# Side-chain changes in a minibinder for a plant KxDL protein

A lysine set among leucines, its charged tip carried on a long nonpolar stem, marks a mostly helical site on a KxDL domain-containing protein from seed plants (Spermatophyta). This protein was the target for a three-helix minibinder of 82 residues.

Target sequence: MYLLHGSRSFRNCGLMIIILLLCRLGRLQDSNAVLTHFNEYSEQCFAEVSSDLASKARLLKSMKDDLDHIFMKLRSMKSRLATTYPDAFPDGAMAKTMDQRPDLETPLE

Starting binder: PSEEEMKAQAKEIFENLEAFVQSTRAKLEKLKAELEALKAAGLPPFAPEIASQLRIINGILAILNDPKLLKDLKEAVEGFVN

All structures and effects on binding here were computed, so they are plausible estimates rather than measurements. Each step changed the template, meaning the best design so far, and was judged against it.

Step 1. Changing threonine 24 to valine and glutamate 34 to tryptophan was predicted to be strongly deleterious. In the binder's first helix, Thr24 had grazed target Met63, while Glu34 had formed a salt bridge with that lysine, target Lys56. The variant could not be placed reliably on the target. A bulky ring may have fitted poorly beside the lysine, but neither change was tested alone.

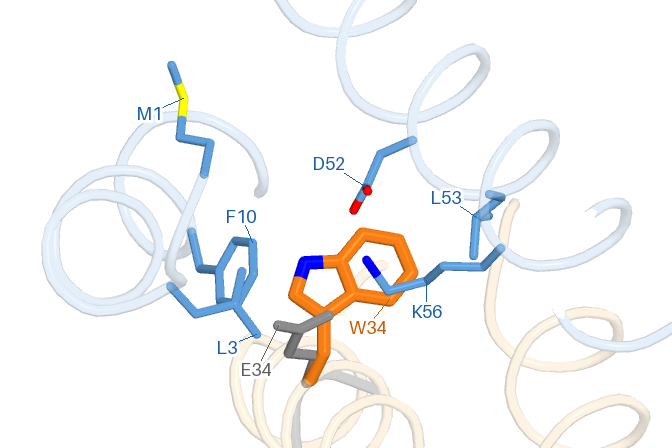
Glutamate 34 to tryptophan near target Phe10 and Lys56, with the old side chain gray, the new one orange and target residues blue. Each close-up shows one of several predicted models, with close polar atoms joined by dashes; only those that persist from model to model count as bonds in the text.

Step 2. Phenylalanine 20 to valine gave a poorer predicted binder. The ring, on the first helix, had rested against target Leu67 and Ile70, and the variant had no dependable binding geometry. Valine branches close to the backbone and may have sat awkwardly in this helix, though the cause remained uncertain.

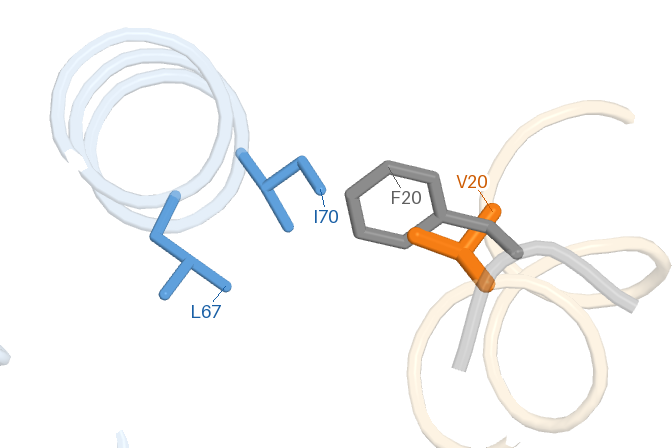
Phenylalanine 20 to valine, beside target Leu67 and Ile70.

Step 3. Leucine 69 to phenylalanine, in the third helix, was expected to hurt. The leucine had lain against target Thr97, whereas the variant's contacts could not be assigned with confidence. Both side chains are hydrophobic, which suggests a problem of size or shape.

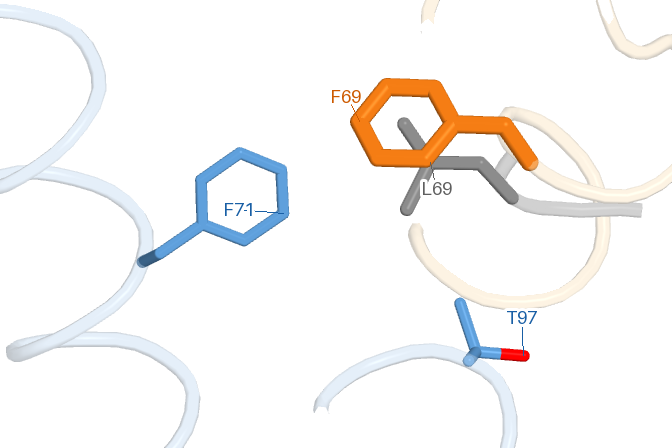
Leucine 69 to phenylalanine, near target Phe71 and Thr97.

Step 4. Glutamate 3 to proline was predicted to be neutral. Glu3 had both touched and hydrogen-bonded to target Tyr85, and proline kept only the packing. The hydrogen bond therefore seemed dispensable, and proline is often tolerated in a helix's first turn. The template stayed as it was.

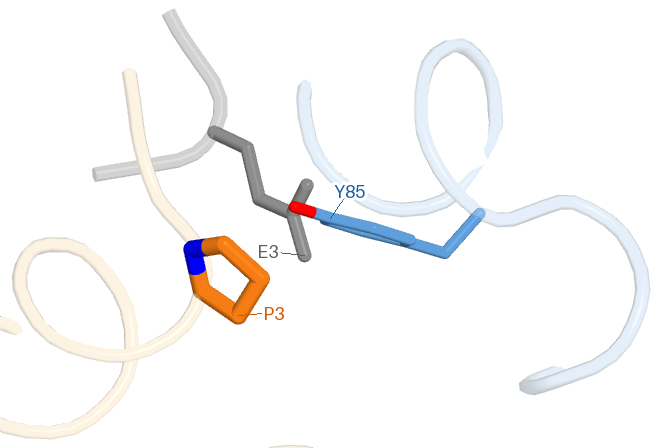
Glutamate 3 to proline, next to target Tyr85.

Step 5. Together, glutamate 3 to tryptophan and proline 45 to isoleucine made a poorer predicted binder. Trp3 lay against target Tyr85 and Ala88, with a backbone hydrogen bond to the tyrosine. Early in the second helix, Ile45 met target Phe46 instead of the proline's partners, Ile17 and Leu21. These mixed gains and losses did not reveal which change was responsible.

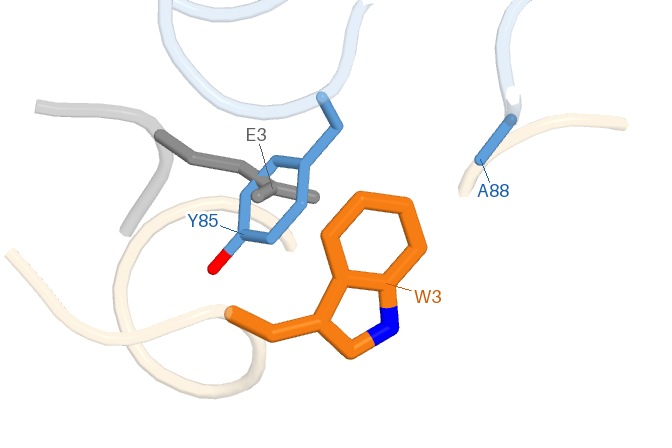
Glutamate 3 to tryptophan, with target Tyr85 and Ala88.

Step 6. Proline 1 to serine was expected to make little difference. The proline had leaned on target Arg80, while serine found no lasting partner. Chain ends are often mobile, so this contact probably contributed little.

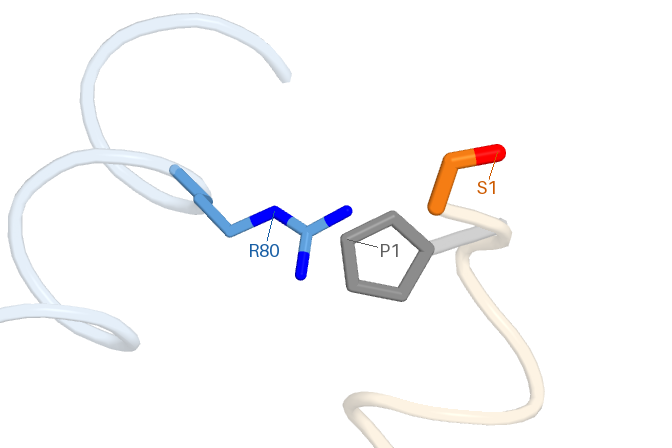
Proline 1 to serine, near target Arg80.

Step 7. Leucine 35 to tryptophan was predicted to be deleterious. From the first helix, Leu35 had packed against target Lys56, and no convincing complex emerged after its replacement. Leucine suits the hydrocarbon stem of a lysine, and the much larger indole may have lacked room.

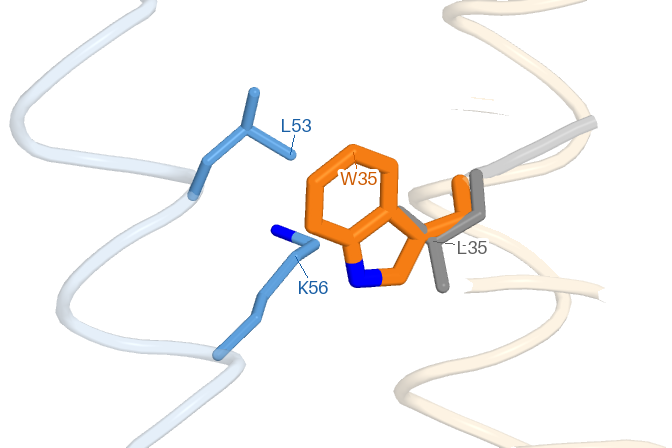
Leucine 35 to tryptophan, beside target Leu53 and Lys56.

Step 8. Glutamine 53 to arginine produced a far poorer predicted binder. Gln53, in the second helix, had hydrogen-bonded to the backbone of target Leu53 while nestling against target Lys56, Ala57 and Leu60. The variant's placement was uncertain. Arginine was plausibly too long to reproduce that bond, and it would have brought a positive charge close to the lysine.

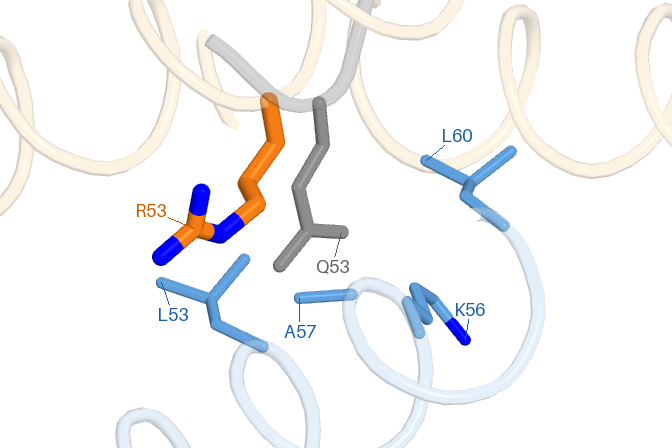
Glutamine 53 to arginine, among target Leu53, Lys56, Ala57 and Leu60.

Step 9. Leucine 28 to alanine with isoleucine 57 to valine was expected to help, and both entered the template. Ala28 only brushed target Met63, where leucine had packed, while Val57 kept the contact with target Leu60. Binder Thr24 and Ile60 now reached Met63 and binder Ile56 reached Leu60, although some contacts lapsed, including that of binder Lys27 with Met63. Smaller side chains may have let the first two helices settle better against the target, but the credit belonged to the pair.

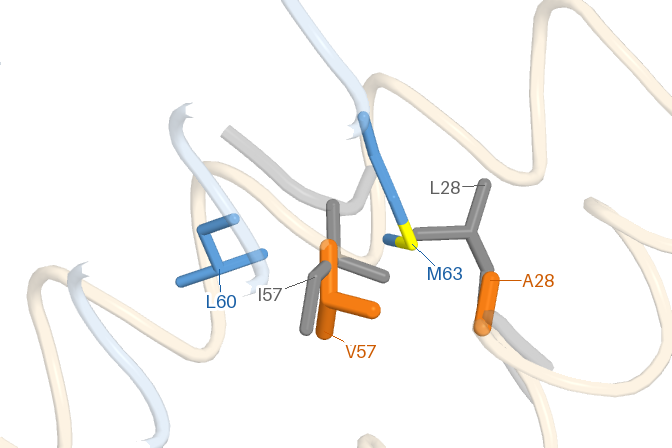
Leucine 28 to alanine and isoleucine 57 to valine, with target Leu60 and Met63.

Step 10. Combining phenylalanine 46 to leucine with phenylalanine 80 to aspartate was predicted to be highly deleterious. Binder Phe46 had covered target Ile17, Phe46, Val49, Ser50 and Leu53, and binder Phe80 had met target Met77, Arg80 and Leu81. The binder shifted, leaving its Leu46 on target Met77 and its Asp80 without a stable partner. Lost hydrophobic packing was a likely cause, though either change could have dominated.

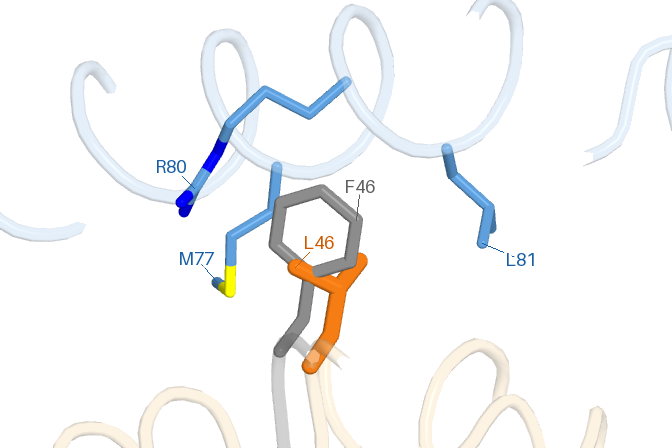
Phenylalanine 46 to leucine, shown with target Met77, Arg80 and Leu81.

Step 11. Isoleucine 13 to aspartate yielded a better predicted binder and was carried forward. In the first helix, Ile13 had touched target Met77. Aspartate preserved that contact and added a salt bridge with target Arg80, a charge pairing that probably explained the gain. Farther along, binder Lys27 paired with target Asp66, and binder Phe20 and Val21 gained target His69 and Ile70 respectively, while binder Thr24 left target Met63.

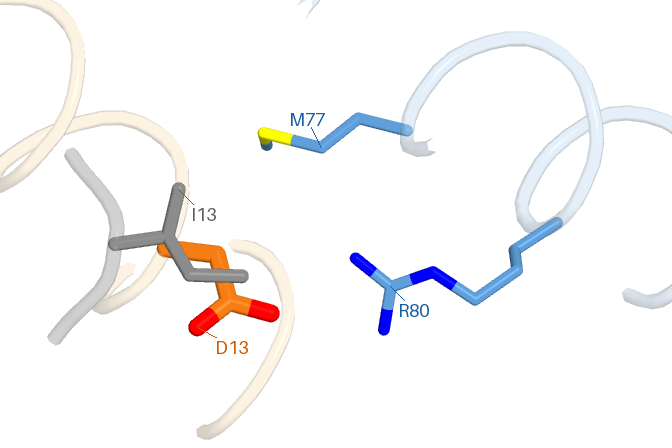
Isoleucine 13 to aspartate, beside target Met77 and Arg80.

Step 12. Methionine 6 to glutamate plus alanine 10 to serine left predicted binding about the same. Binder position 6 skimmed target Thr84 before and after, and position 10 stayed at the fringe of target Met77, with serine also grazing Leu81. Such marginal positions apparently had room for polar side chains.

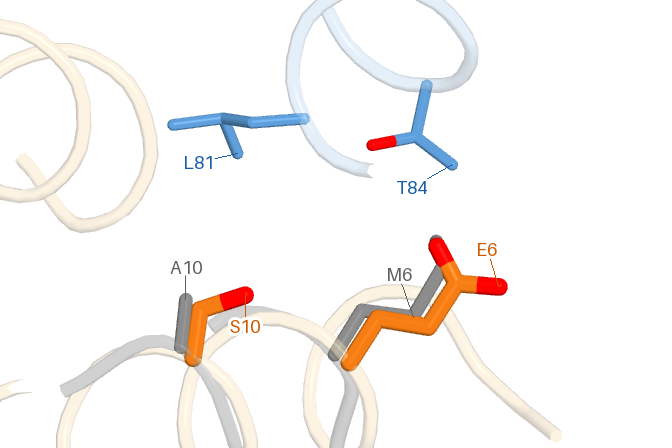
Methionine 6 to glutamate and alanine 10 to serine, near target Leu81 and Thr84.

Step 13. Phenylalanine 20 to lysine was predicted to be neutral. In this template the ring lay against target Asp66, His69 and Ile70. Lysine lost the histidine but kept the other partners and formed a salt bridge with Asp66. Its stem and charge may have made up for the ring, without earning a place in the template.

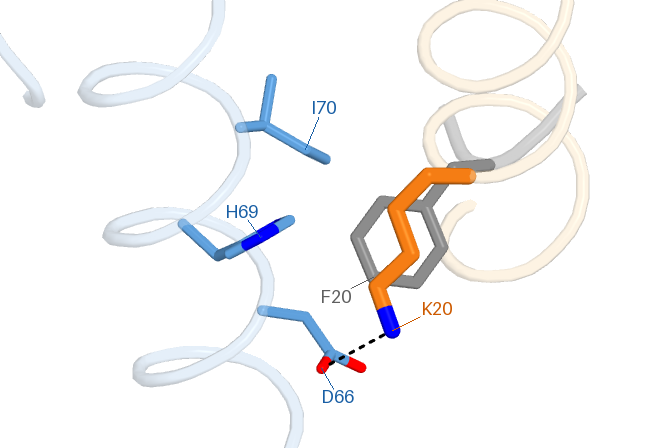
Phenylalanine 20 to lysine, facing target Asp66, His69 and Ile70.

Step 14. Glutamate 34 to aspartate was expected neither to help nor to hurt. The shorter acid gave up the salt bridge with target Lys56 and scarcely reached that residue. This suggested that the bridge was not essential, and that its loss alone was unlikely to explain step 1.

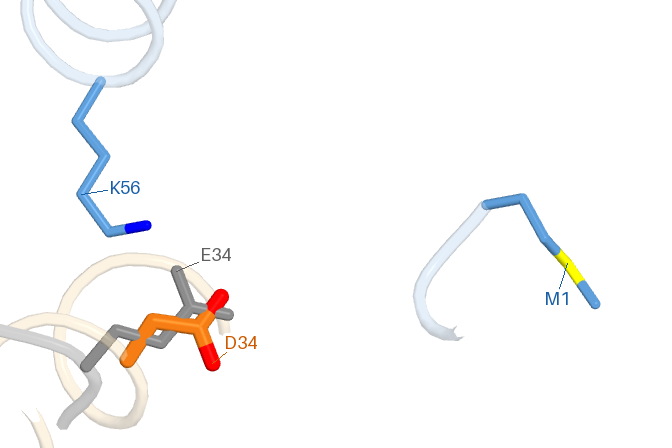
Glutamate 34 to aspartate, with target Met1 and Lys56.

Step 15. Leucine 35 to arginine was expected to hurt badly. The leucine had still rested on target Lys56, and the variant found no well-defined position. Repulsion between positive charges may have contributed. Taken with the tryptophan in step 7, the result pointed to a need for a nonpolar side chain of moderate size.

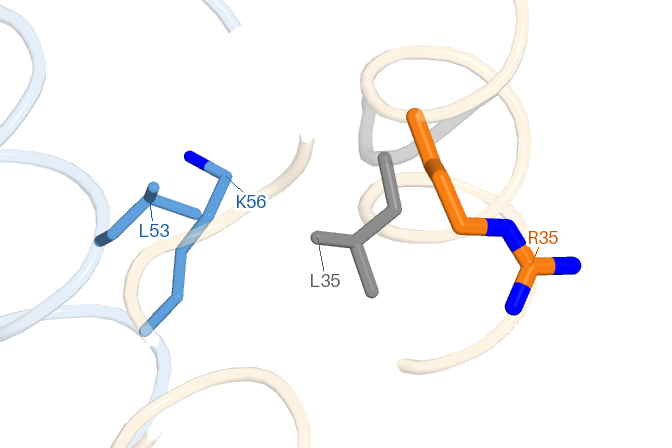
Leucine 35 to arginine, beside target Leu53 and Lys56.

Step 16. Phenylalanine 80 to leucine gave a comparable predicted binder. Near the end of the third helix, the ring had spanned target Leu81, Thr84 and Tyr85. Leucine retained only the tyrosine, which binder Lys7 now also touched. An aromatic ring thus seemed unnecessary here, although this did not show whether the aspartate of step 10 would be tolerated alone.

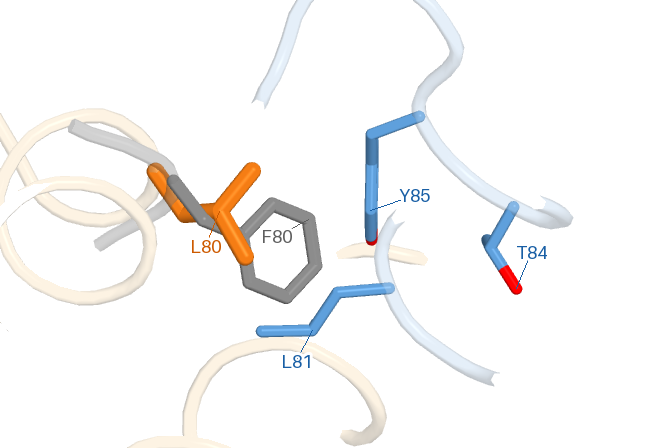
Phenylalanine 80 to leucine, near target Leu81, Thr84 and Tyr85.

Step 17. For proline 45 to methionine, the prediction was neutral. Proline had contacted target Ile17 and Phe46, and methionine held on to Phe46 alone. The contact with Ile17 appeared to matter little in this template.

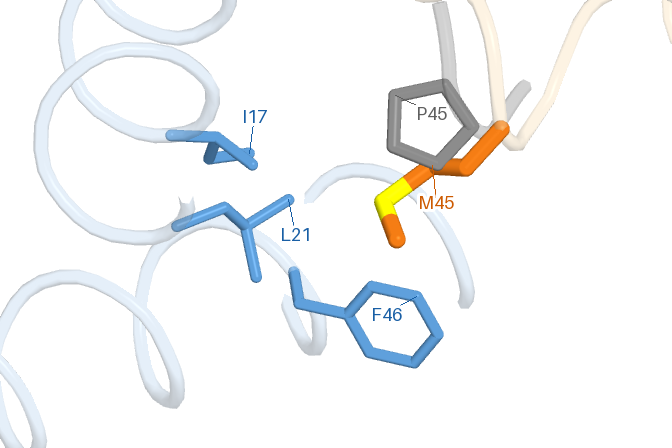
Proline 45 to methionine, with target Ile17, Leu21 and Phe46.

Step 18. Proline 44 to serine and glutamate 78 to aspartate had no appreciable predicted effect together. These positions, in the second and third helices, made no persistent contact with the target before or after, which probably explained the tolerance. The neighboring binder Pro45 lost touch with target Phe46 at no evident cost.

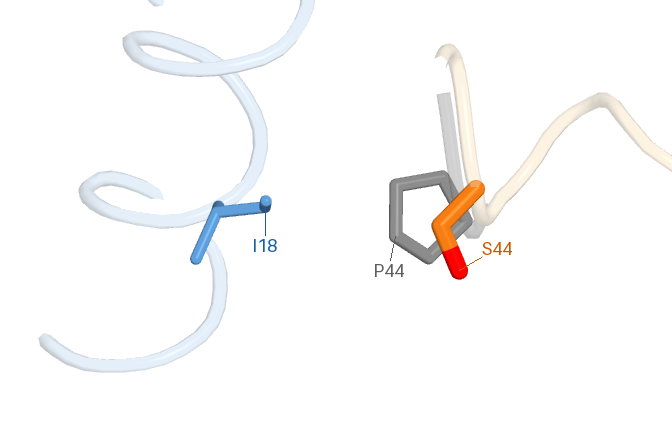
Proline 44 to serine, shown with target Ile18.

Step 19. Phenylalanine 20 to serine with leucine 43 to phenylalanine was predicted to be neutral. Ser20 kept target Ile70 but lost Asp66 and His69. In the loop after the first helix, Phe43 kept target Val49 but lost Cys13. New contacts elsewhere, including a salt bridge from binder Asp72 to target Lys96, may have compensated. Serine's acceptance hinted that size alone did not explain step 2, although both the template and the accompanying change differed.

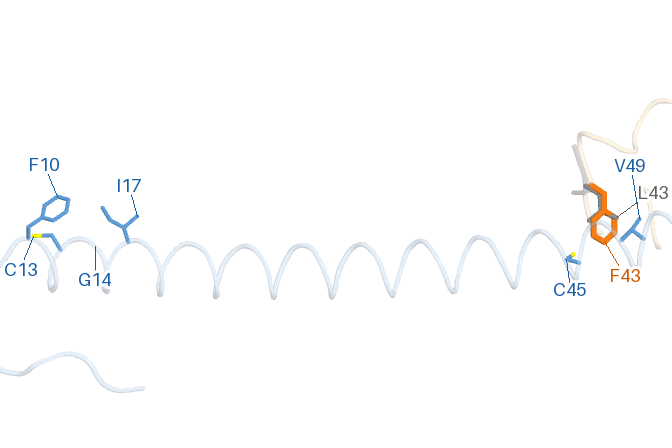
Leucine 43 to phenylalanine, near target Phe10, Cys13, Ile17 and Val49.

The best design was the template from step 11, a far better predicted binder than the start, with a confidently modelled interface. It carried leucine 28 to alanine, isoleucine 57 to valine and isoleucine 13 to aspartate.

Final binder: PSEEEMKAQAKEDFENLEAFVQSTRAKAEKLKAELEALKAAGLPPFAPEIASQLRIVNGILAILNDPKLLKDLKEAVEGFVN

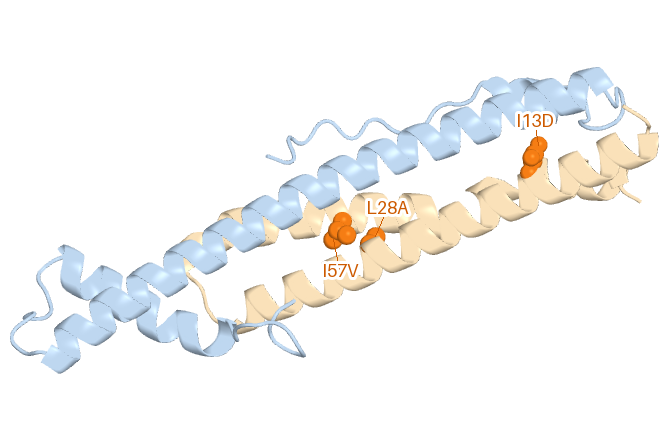
The final complex, with the target pale blue, the binder pale orange and side chains that differ from the start as orange spheres.

For this target, the predictions favored a long hydrophobic face with well-placed polar partners. Around target Leu53, Lys56 and Leu60, the interface rested on binder Leu31, Leu35, Leu38 and Phe46, with Gln53 supplying a backbone hydrogen bond. Binder Leu17, Ile60, Ile63 and Leu73 extended the packing, though they were never varied. The preferred side chains were leucine at 35, glutamine at 53, the smaller pair of alanine and valine at 28 and 57, and an acid at 13 facing target Arg80. Position 80 accepted leucine or phenylalanine, and position 34 either acid.

The predictions argued against arginine at binder positions 35 and 53 beside target Lys56, larger aromatic side chains at 35 and 69, valine at 20 in the starting design, and the joint replacement of the rings at 46 and 80 by leucine and aspartate.